Researcher: The target is the vacuolar H+-transporting two-sector ATPase F subunit from Synergistaceae, possibly one domain of it.
Target sequence: MDIRNHKGIGALGDYESVLPFQAIGLDTVVVSSEDGDDEVLNAIRKFRTGNYAILFVTEAIYAKFRDVLDEVNDAEDLTVVPMPGIGGSMGLGMQSIRKCVERAVGMDIFAVQ
Starting binder, the first incumbent: SREEERRERFARYISDLVEYLSDLKRILNKLEEAIEKTGDEKRREKLQVFKEILQAIIEAFEEILRVFQ

Modeller: Everything here is computed, not measured: the structures are modelled, and the outcomes follow a model's own score for the interface.

Researcher: The first candidate combines Y20W + L24F + E59K. Two mutations sit on the binder's helix 1 and the third on helix 2. How does it do?

Modeller: Predicted affinity decreases, so the incumbent stays. Binder Y20 hydrogen-bonds through its side chain to the backbone of target P82 and lies against M83, P84, G93 and M94. W20 bonds to S89 instead and loses M94. F24 keeps M94 and adds I97, while K59 gives up the salt bridge that E59 makes with target R4. A positive lysine would be expected to repel R4, but the three changes can't be separated.

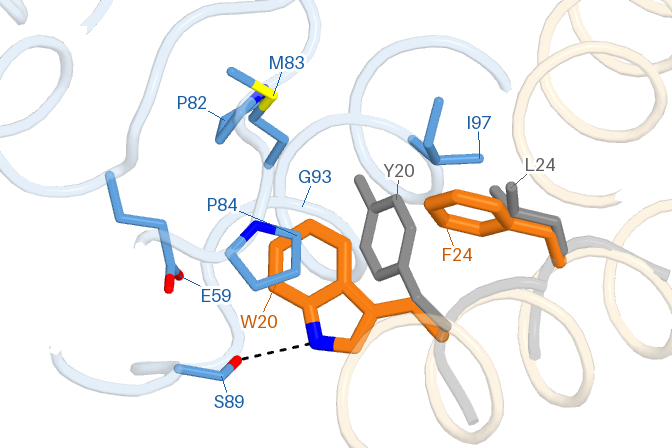
Y20W and L24F, with the old side chains in gray, the new ones in orange and target residues, including P82, M83, P84, S89 and G93, in blue. Here and below, any dashes link polar atoms that lie close in one sampled model; the text counts only contacts that most of the models share.

Researcher: Next is E59Q + F61Y + F68L, all on helix 2 of the same incumbent.

Modeller: This one scores below the incumbent and is dropped. Q59 only grazes target R4, where E59 forms a salt bridge; a neutral side chain can't pair with that charge. Y61 keeps F61's contacts with F21 and F56. L68 still meets P20 but loses A23. Elsewhere, binder F10 comes away from P20 and Y13 from S17. Any of the three mutations could be responsible.

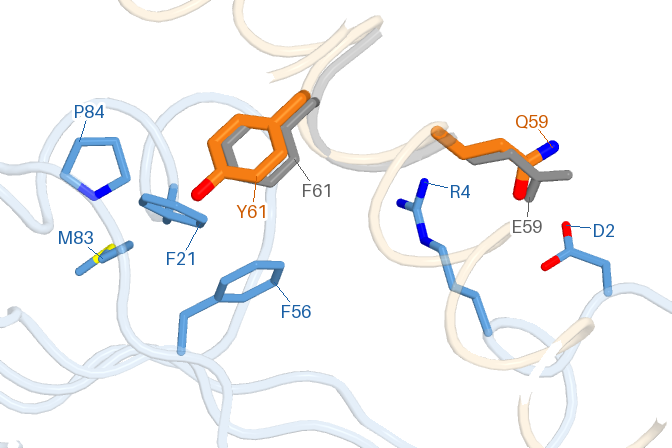
E59Q and F61Y, drawn with target residues R4, F21 and F56 among others.

Researcher: Y20N tests position 20 alone, with a small polar side chain in place of the tyrosine.

Modeller: Predicted affinity decreases sharply, and the incumbent holds. Y20 spreads over target M83, P84, G93 and M94 and bonds to the backbone of P82. The model doesn't settle on a placement for the N20 candidate, so there are no new contacts to compare. The likely reason is that asparagine is too small and polar to replace an aromatic ring on this largely hydrophobic patch.

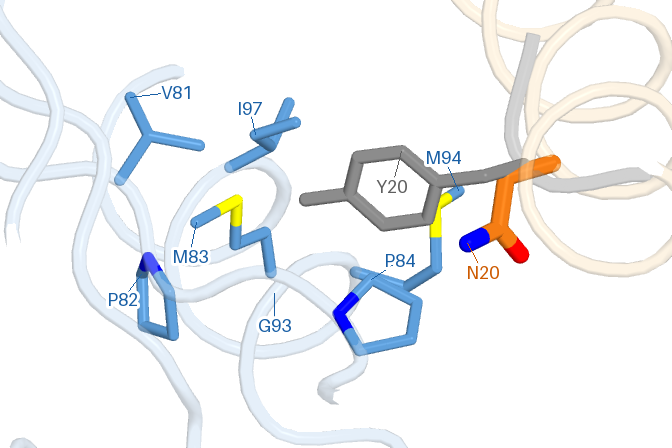
Y20N, shown with target residues P82, M83, P84, G93 and M94.

Researcher: F10L also stands alone. It keeps position 10 on helix 1 hydrophobic but removes the ring.

Modeller: It scores below the incumbent, so F10 remains. In the incumbent, F10 rests on target P20. With leucine the predicted pose is too uncertain to say what replaces that contact. Perhaps the flat ring suits the proline better than a branched chain does, though the uncertain model can't confirm it.

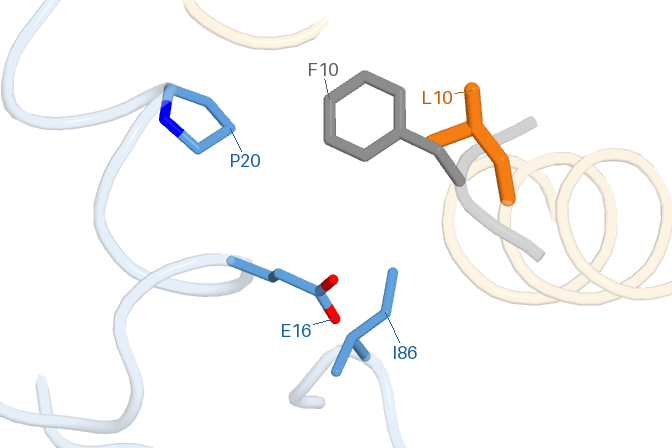
F10L, with target residues E16, P20 and I86.

Researcher: F10Y keeps the ring and adds a hydroxyl. What happens?

Modeller: Predicted affinity decreases here too, and the incumbent is unchanged. Y10 leaves target P20 and settles against I86. Its neighbour Y13 is disturbed as well, losing its contacts with P20 and P84 and its bond to the P84 backbone, although binder D16 now reaches P84. The added polar group probably fits poorly where F10 sits, so an aromatic ring alone doesn't seem to be enough.

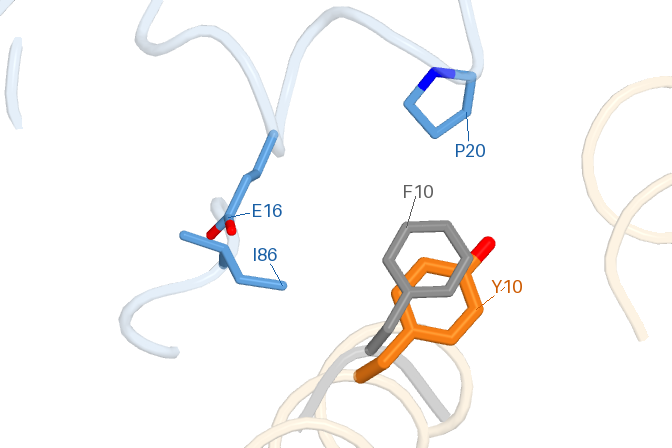
F10Y, drawn beside target residues E16, P20 and I86.

Researcher: Then Y20K + L31Y + I53V: two mutations on helix 1, one on helix 2.

Modeller: Predicted affinity falls a long way, and none of the three is kept. Before the change, Y20 covers M83, P84, G93 and M94 of the target, L31 just grazes V101 and I109, and I53 sits against I54 and T79. The candidate has no reliable modelled pose, so its own contacts can't be read. A charged lysine facing the hydrophobic patch under Y20 is a plausible cause, but the other two mutations may contribute.

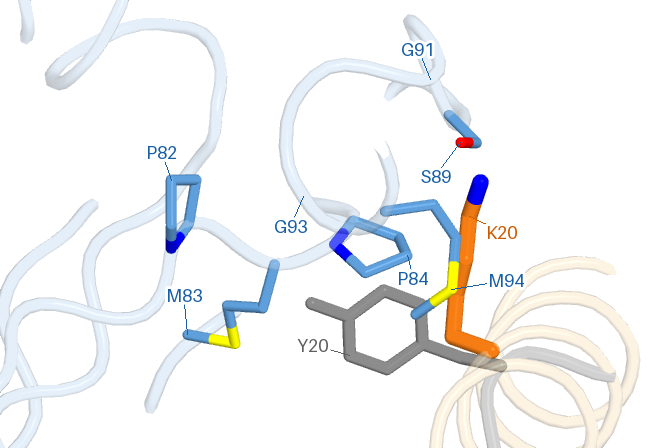
Y20K laid onto the earlier design's pose, with target residues P82, M83, P84, S89, G93 and M94.

Researcher: Y20F removes only the hydroxyl from position 20.

Modeller: Predicted affinity increases by a large margin, and Y20F joins the incumbent. F20 gives up the hydrogen bond to the backbone of target P82, yet it keeps M83, P84, G93 and M94 and adds I97. Binder F50 loses its own contact with I97. The inference is that an all-hydrophobic ring suits this patch better than one carrying a polar group, even a group that has a partner.

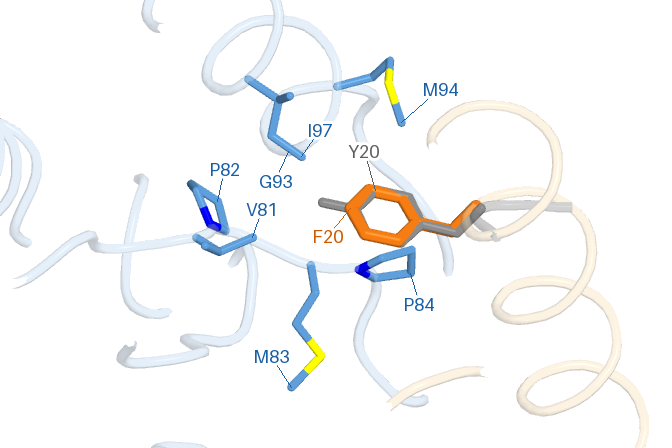
Y20F, with target residues M83, P84, G93, M94 and I97 around it.

Researcher: With F20 in place, Y13F makes the same kind of change one position studied earlier in helix 1.

Modeller: Predicted affinity is essentially unchanged, so the incumbent keeps Y13. That tyrosine hydrogen-bonds to the backbone of target S17 and P84 and touches S17, P20, P84, G85 and I86. F13 loses both bonds and the P84 contact but holds on to the other four residues. The hydroxyl therefore looks dispensable, probably because the ring keeps most of the contact.

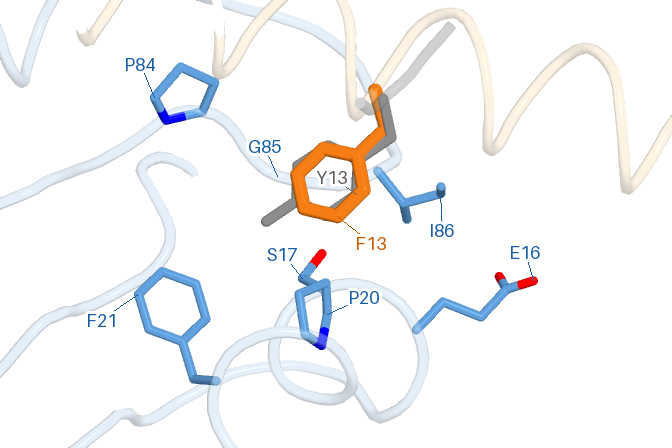
Y13F, with target residues S17, P20, P84, G85 and I86.

Researcher: I27L + I57S + F68I changes one residue on helix 1 and two on helix 2.

Modeller: It scores level with the incumbent, which stays. L27 keeps target I97 and F110 but loses M94; S57 keeps F56 but loses I54 and V81; I68 keeps P20 but loses A23. The salt bridge from binder R9 to E16 also disappears. Against that, D16 gains P84 and S89. These gains may offset the losses, but the contacts can't show how the three mutations balance out.

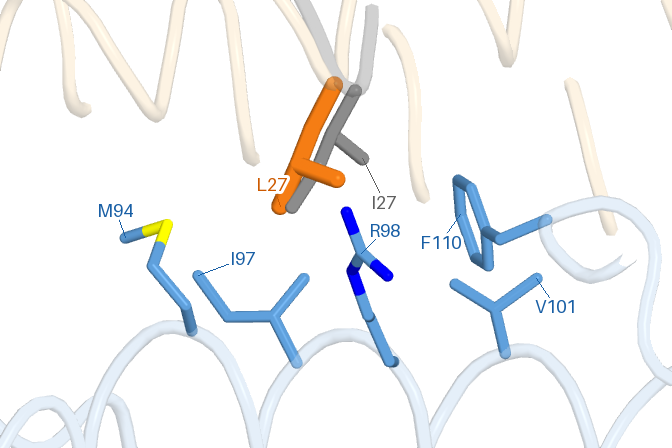
I27L, drawn with target residues M94, I97, R98, V101 and F110.

Researcher: Y13I goes back to position 13 and replaces the ring with a branched aliphatic chain.

Modeller: Predicted affinity decreases sharply, and Y13 stays. Y13 touches S17, P20, P84, G85 and I86 of the target, but the I13 candidate has no dependable pose to set against that. Since phenylalanine is tolerated here, the loss probably reflects the missing aromatic ring, not the missing hydroxyl.

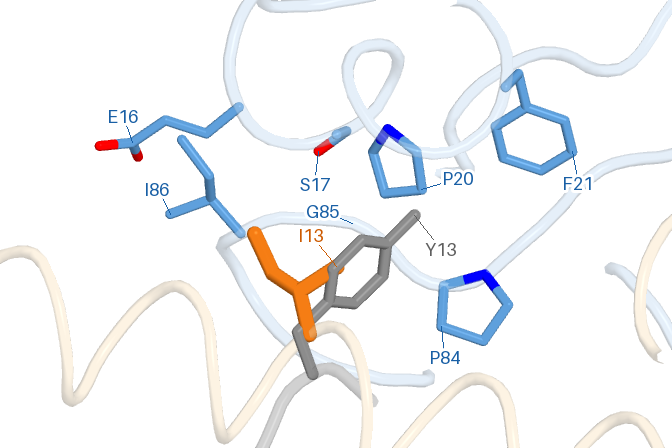
Y13I, with target residues E16, S17, P20, F21, P84, G85 and I86.

Researcher: D23N + K30Y + F68R alters two positions on helix 1 and one near the end of helix 2.

Modeller: This candidate scores far below the incumbent and is discarded. N23 keeps D23's contact with target M94, and Y30 adds I109 to the F110 contact that K30 already has. R68, however, has no lasting contact where F68 meets P20 and A23. The whole pose shifts, and binder R9 loses both its salt bridge with E16 and its contact with I86. Charged arginine is a poor stand-in for a hydrophobic ring, so F68R is a suspect, though not an isolated one.

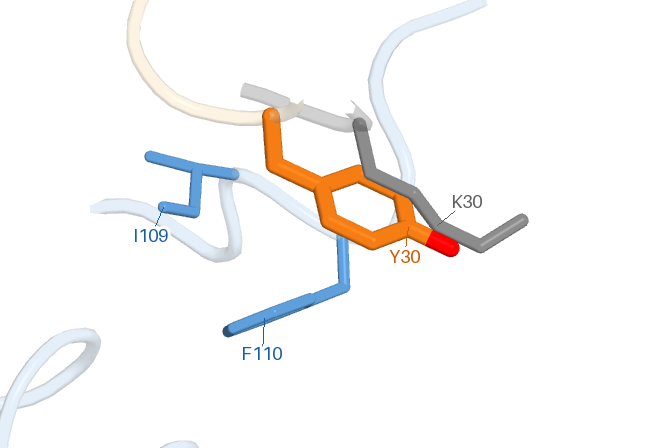
K30Y, shown with target residues I109 and F110.

Researcher: Next, F20L + D23E + I57V. All three are modest changes in size or shape.

Modeller: Predicted affinity drops steeply, and the incumbent survives. F20 lies over M83, P84, G93, M94 and I97 of the target; D23 touches M94; I57 meets I54, F56 and V81. The candidate's pose is too uncertain to show which of these contacts persist. Losing the ring at position 20 may matter most, but this combination can't prove it.

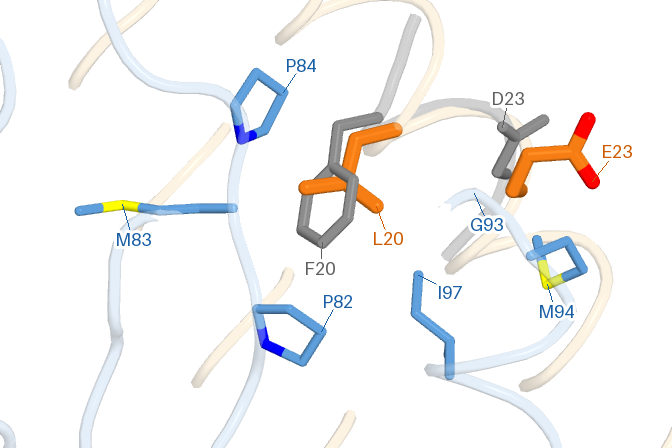
F20L and D23E, with target residues M83, P84, G93, M94 and I97 among those drawn.

Researcher: F68L now appears without partners. Does the shorter aliphatic chain serve?

Modeller: Predicted affinity decreases sharply, so F68 remains. L68 still touches target P20 but no longer A23. The R9 salt bridge with E16 is lost, as are F10's contact with P20 and Y13's with S17, while D16 gains P84 and F61 gains M83. Much the same losses accompany the F68I combination, which scores level, so the contacts don't explain the size of this drop.

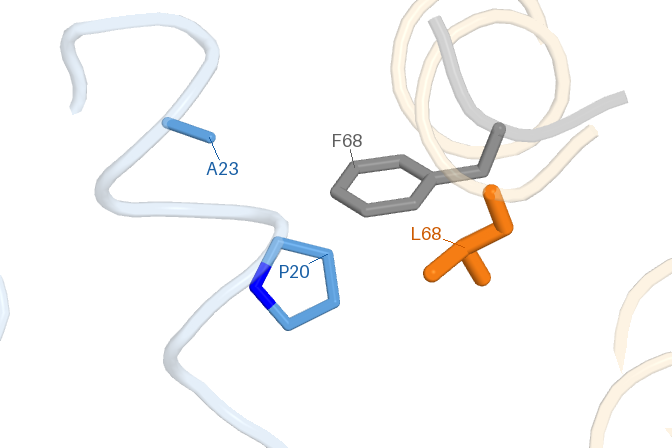
F68L, with target residues P20 and A23.

Researcher: I27V + F50Q + I64V trims two aliphatic side chains and makes position 50 polar.

Modeller: It scores below the incumbent, and nothing carries over. V27 keeps only target F110, losing M94 and I97. Q50 trades C100 and V101 for A104, and V64 drops P20 while keeping F21 and I24. Binder L31, R43 and K46 pick up new contacts with I109, M107 and V105. Replacing the F50 ring with a polar chain beside hydrophobic V101 is a likely cost, but it isn't tested alone.

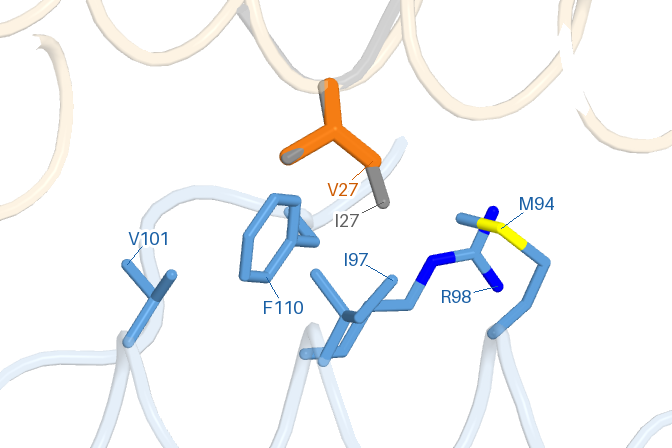
I27V, drawn with target residues M94, I97, R98, V101 and F110.

Researcher: I64V then stands on its own.

Modeller: No real change in predicted affinity, and the incumbent keeps I64. V64 holds the same target residues as before: P20, F21 and I24. Around it, L17 gains F21 and F61 gains M83, while Y13 loses P20. Valine is only slightly smaller than isoleucine and equally hydrophobic, which fits the flat result.

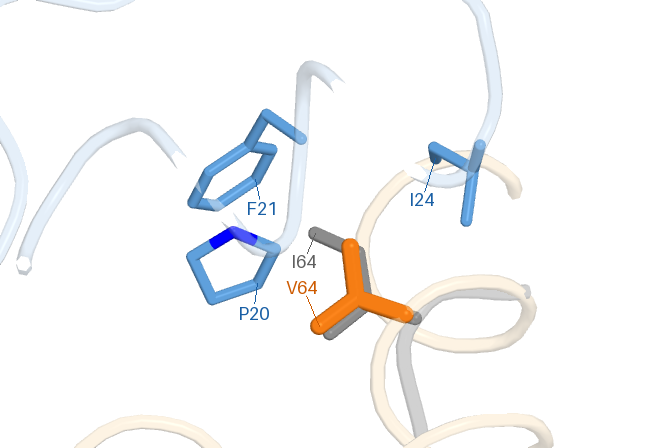
I64V, with target residues P20, F21 and I24.

Researcher: I27V returns with new partners in I27V + E52M + I64L.

Modeller: Predicted affinity decreases sharply, and all three are rejected. V27 keeps target I97 and F110 but loses M94. M52 does no more than E52 did, just brushing I3. L64 keeps P20 and F21 but lets go of I24. These are small contact losses for so large a drop, so the contacts leave most of it unexplained.

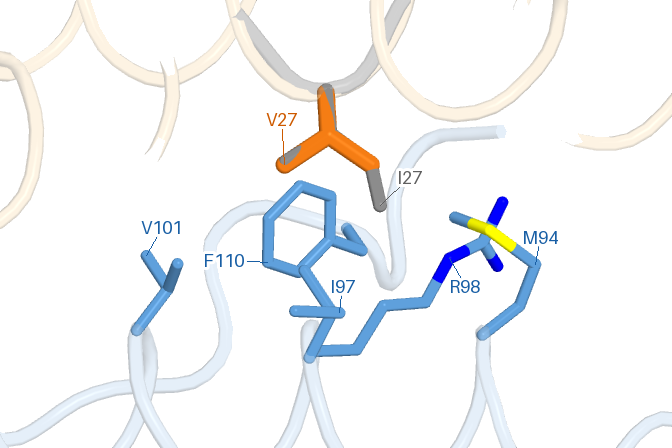
I27V, this time from the candidate with E52M and I64L, shown with target residues M94, I97, R98, V101 and F110.

Researcher: D23G + F61L + E63R removes a side chain on helix 1, shrinks one on helix 2 and reverses a charge there.

Modeller: Predicted affinity increases plainly, and all three mutations enter the incumbent. G23 barely reaches target M94, which D23 had touched. L61 keeps both F21 and F56. R63 stays against I24, as E63 did, and its side chain adds a hydrogen bond to the I24 backbone. Nearby, F20 gains V81 and I27 gains R98, while Y13 loses its bond to the P84 backbone. The new bond from R63 may help, but the credit belongs to the trio.

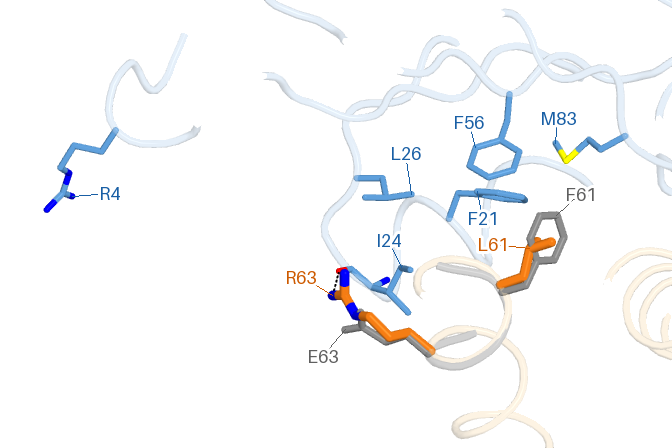
F61L and E63R, with target residues R4, F21, I24, L26, F56 and M83.

Researcher: Which design finishes as the overall best?

Modeller: The current incumbent, which differs from the start by Y20F + D23G + F61L + E63R. Its predicted affinity is far above that of the starting binder.
Final binder: SREEERRERFARYISDLVEFLSGLKRILNKLEEAIEKTGDEKRREKLQVFKEILQAIIEALERILRVFQ

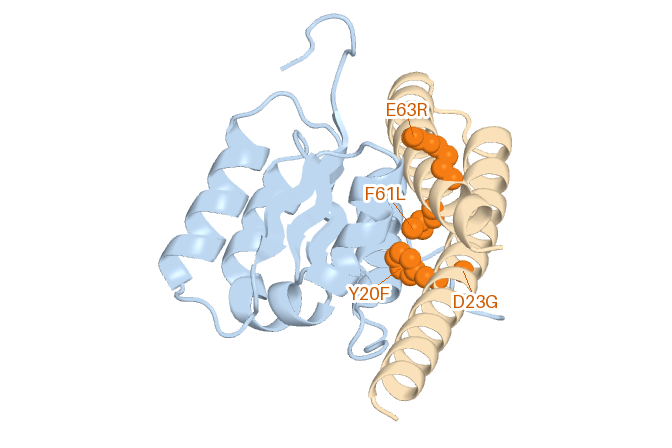
The whole final complex, with the target in pale blue, the binder in pale orange and the side chains that differ from the start as orange spheres.

Researcher: So what does this target want from a binder?

Modeller: The predictions favor a hydrophobic two-helix face with aromatic rings at particular points. On helix 1, position 20 carries the clearest lesson: phenylalanine, over target M83, P84, G93 and M94, beats tyrosine by a wide margin, and asparagine does badly. Lysine and leucine also fail there, though only in combinations. Position 10 favors phenylalanine over both leucine and tyrosine. Position 13 needs a ring, with or without the hydroxyl, and isoleucine is a poor substitute.

Researcher: And helix 2?

Modeller: Phenylalanine is the safe choice at 68, near target P20: leucine alone costs a lot, although isoleucine passes within one combination. Position 64 accepts isoleucine or valine against F21 and I24. Hydrophobic side chains at 27, 50, 53 and 57 line the rest of the contact, but their replacements are tested only in groups, with mixed results. Leucine at 61 and arginine at 63 are favored alongside glycine at 23, as a set.

Researcher: What should a designer avoid?

Modeller: Above all, polar or charged side chains at position 20, and the loss of the ring at 13. Replacing E59, which pairs with target R4 in the starting design, looks risky too, but both attempts include other mutations, so that advice stays tentative.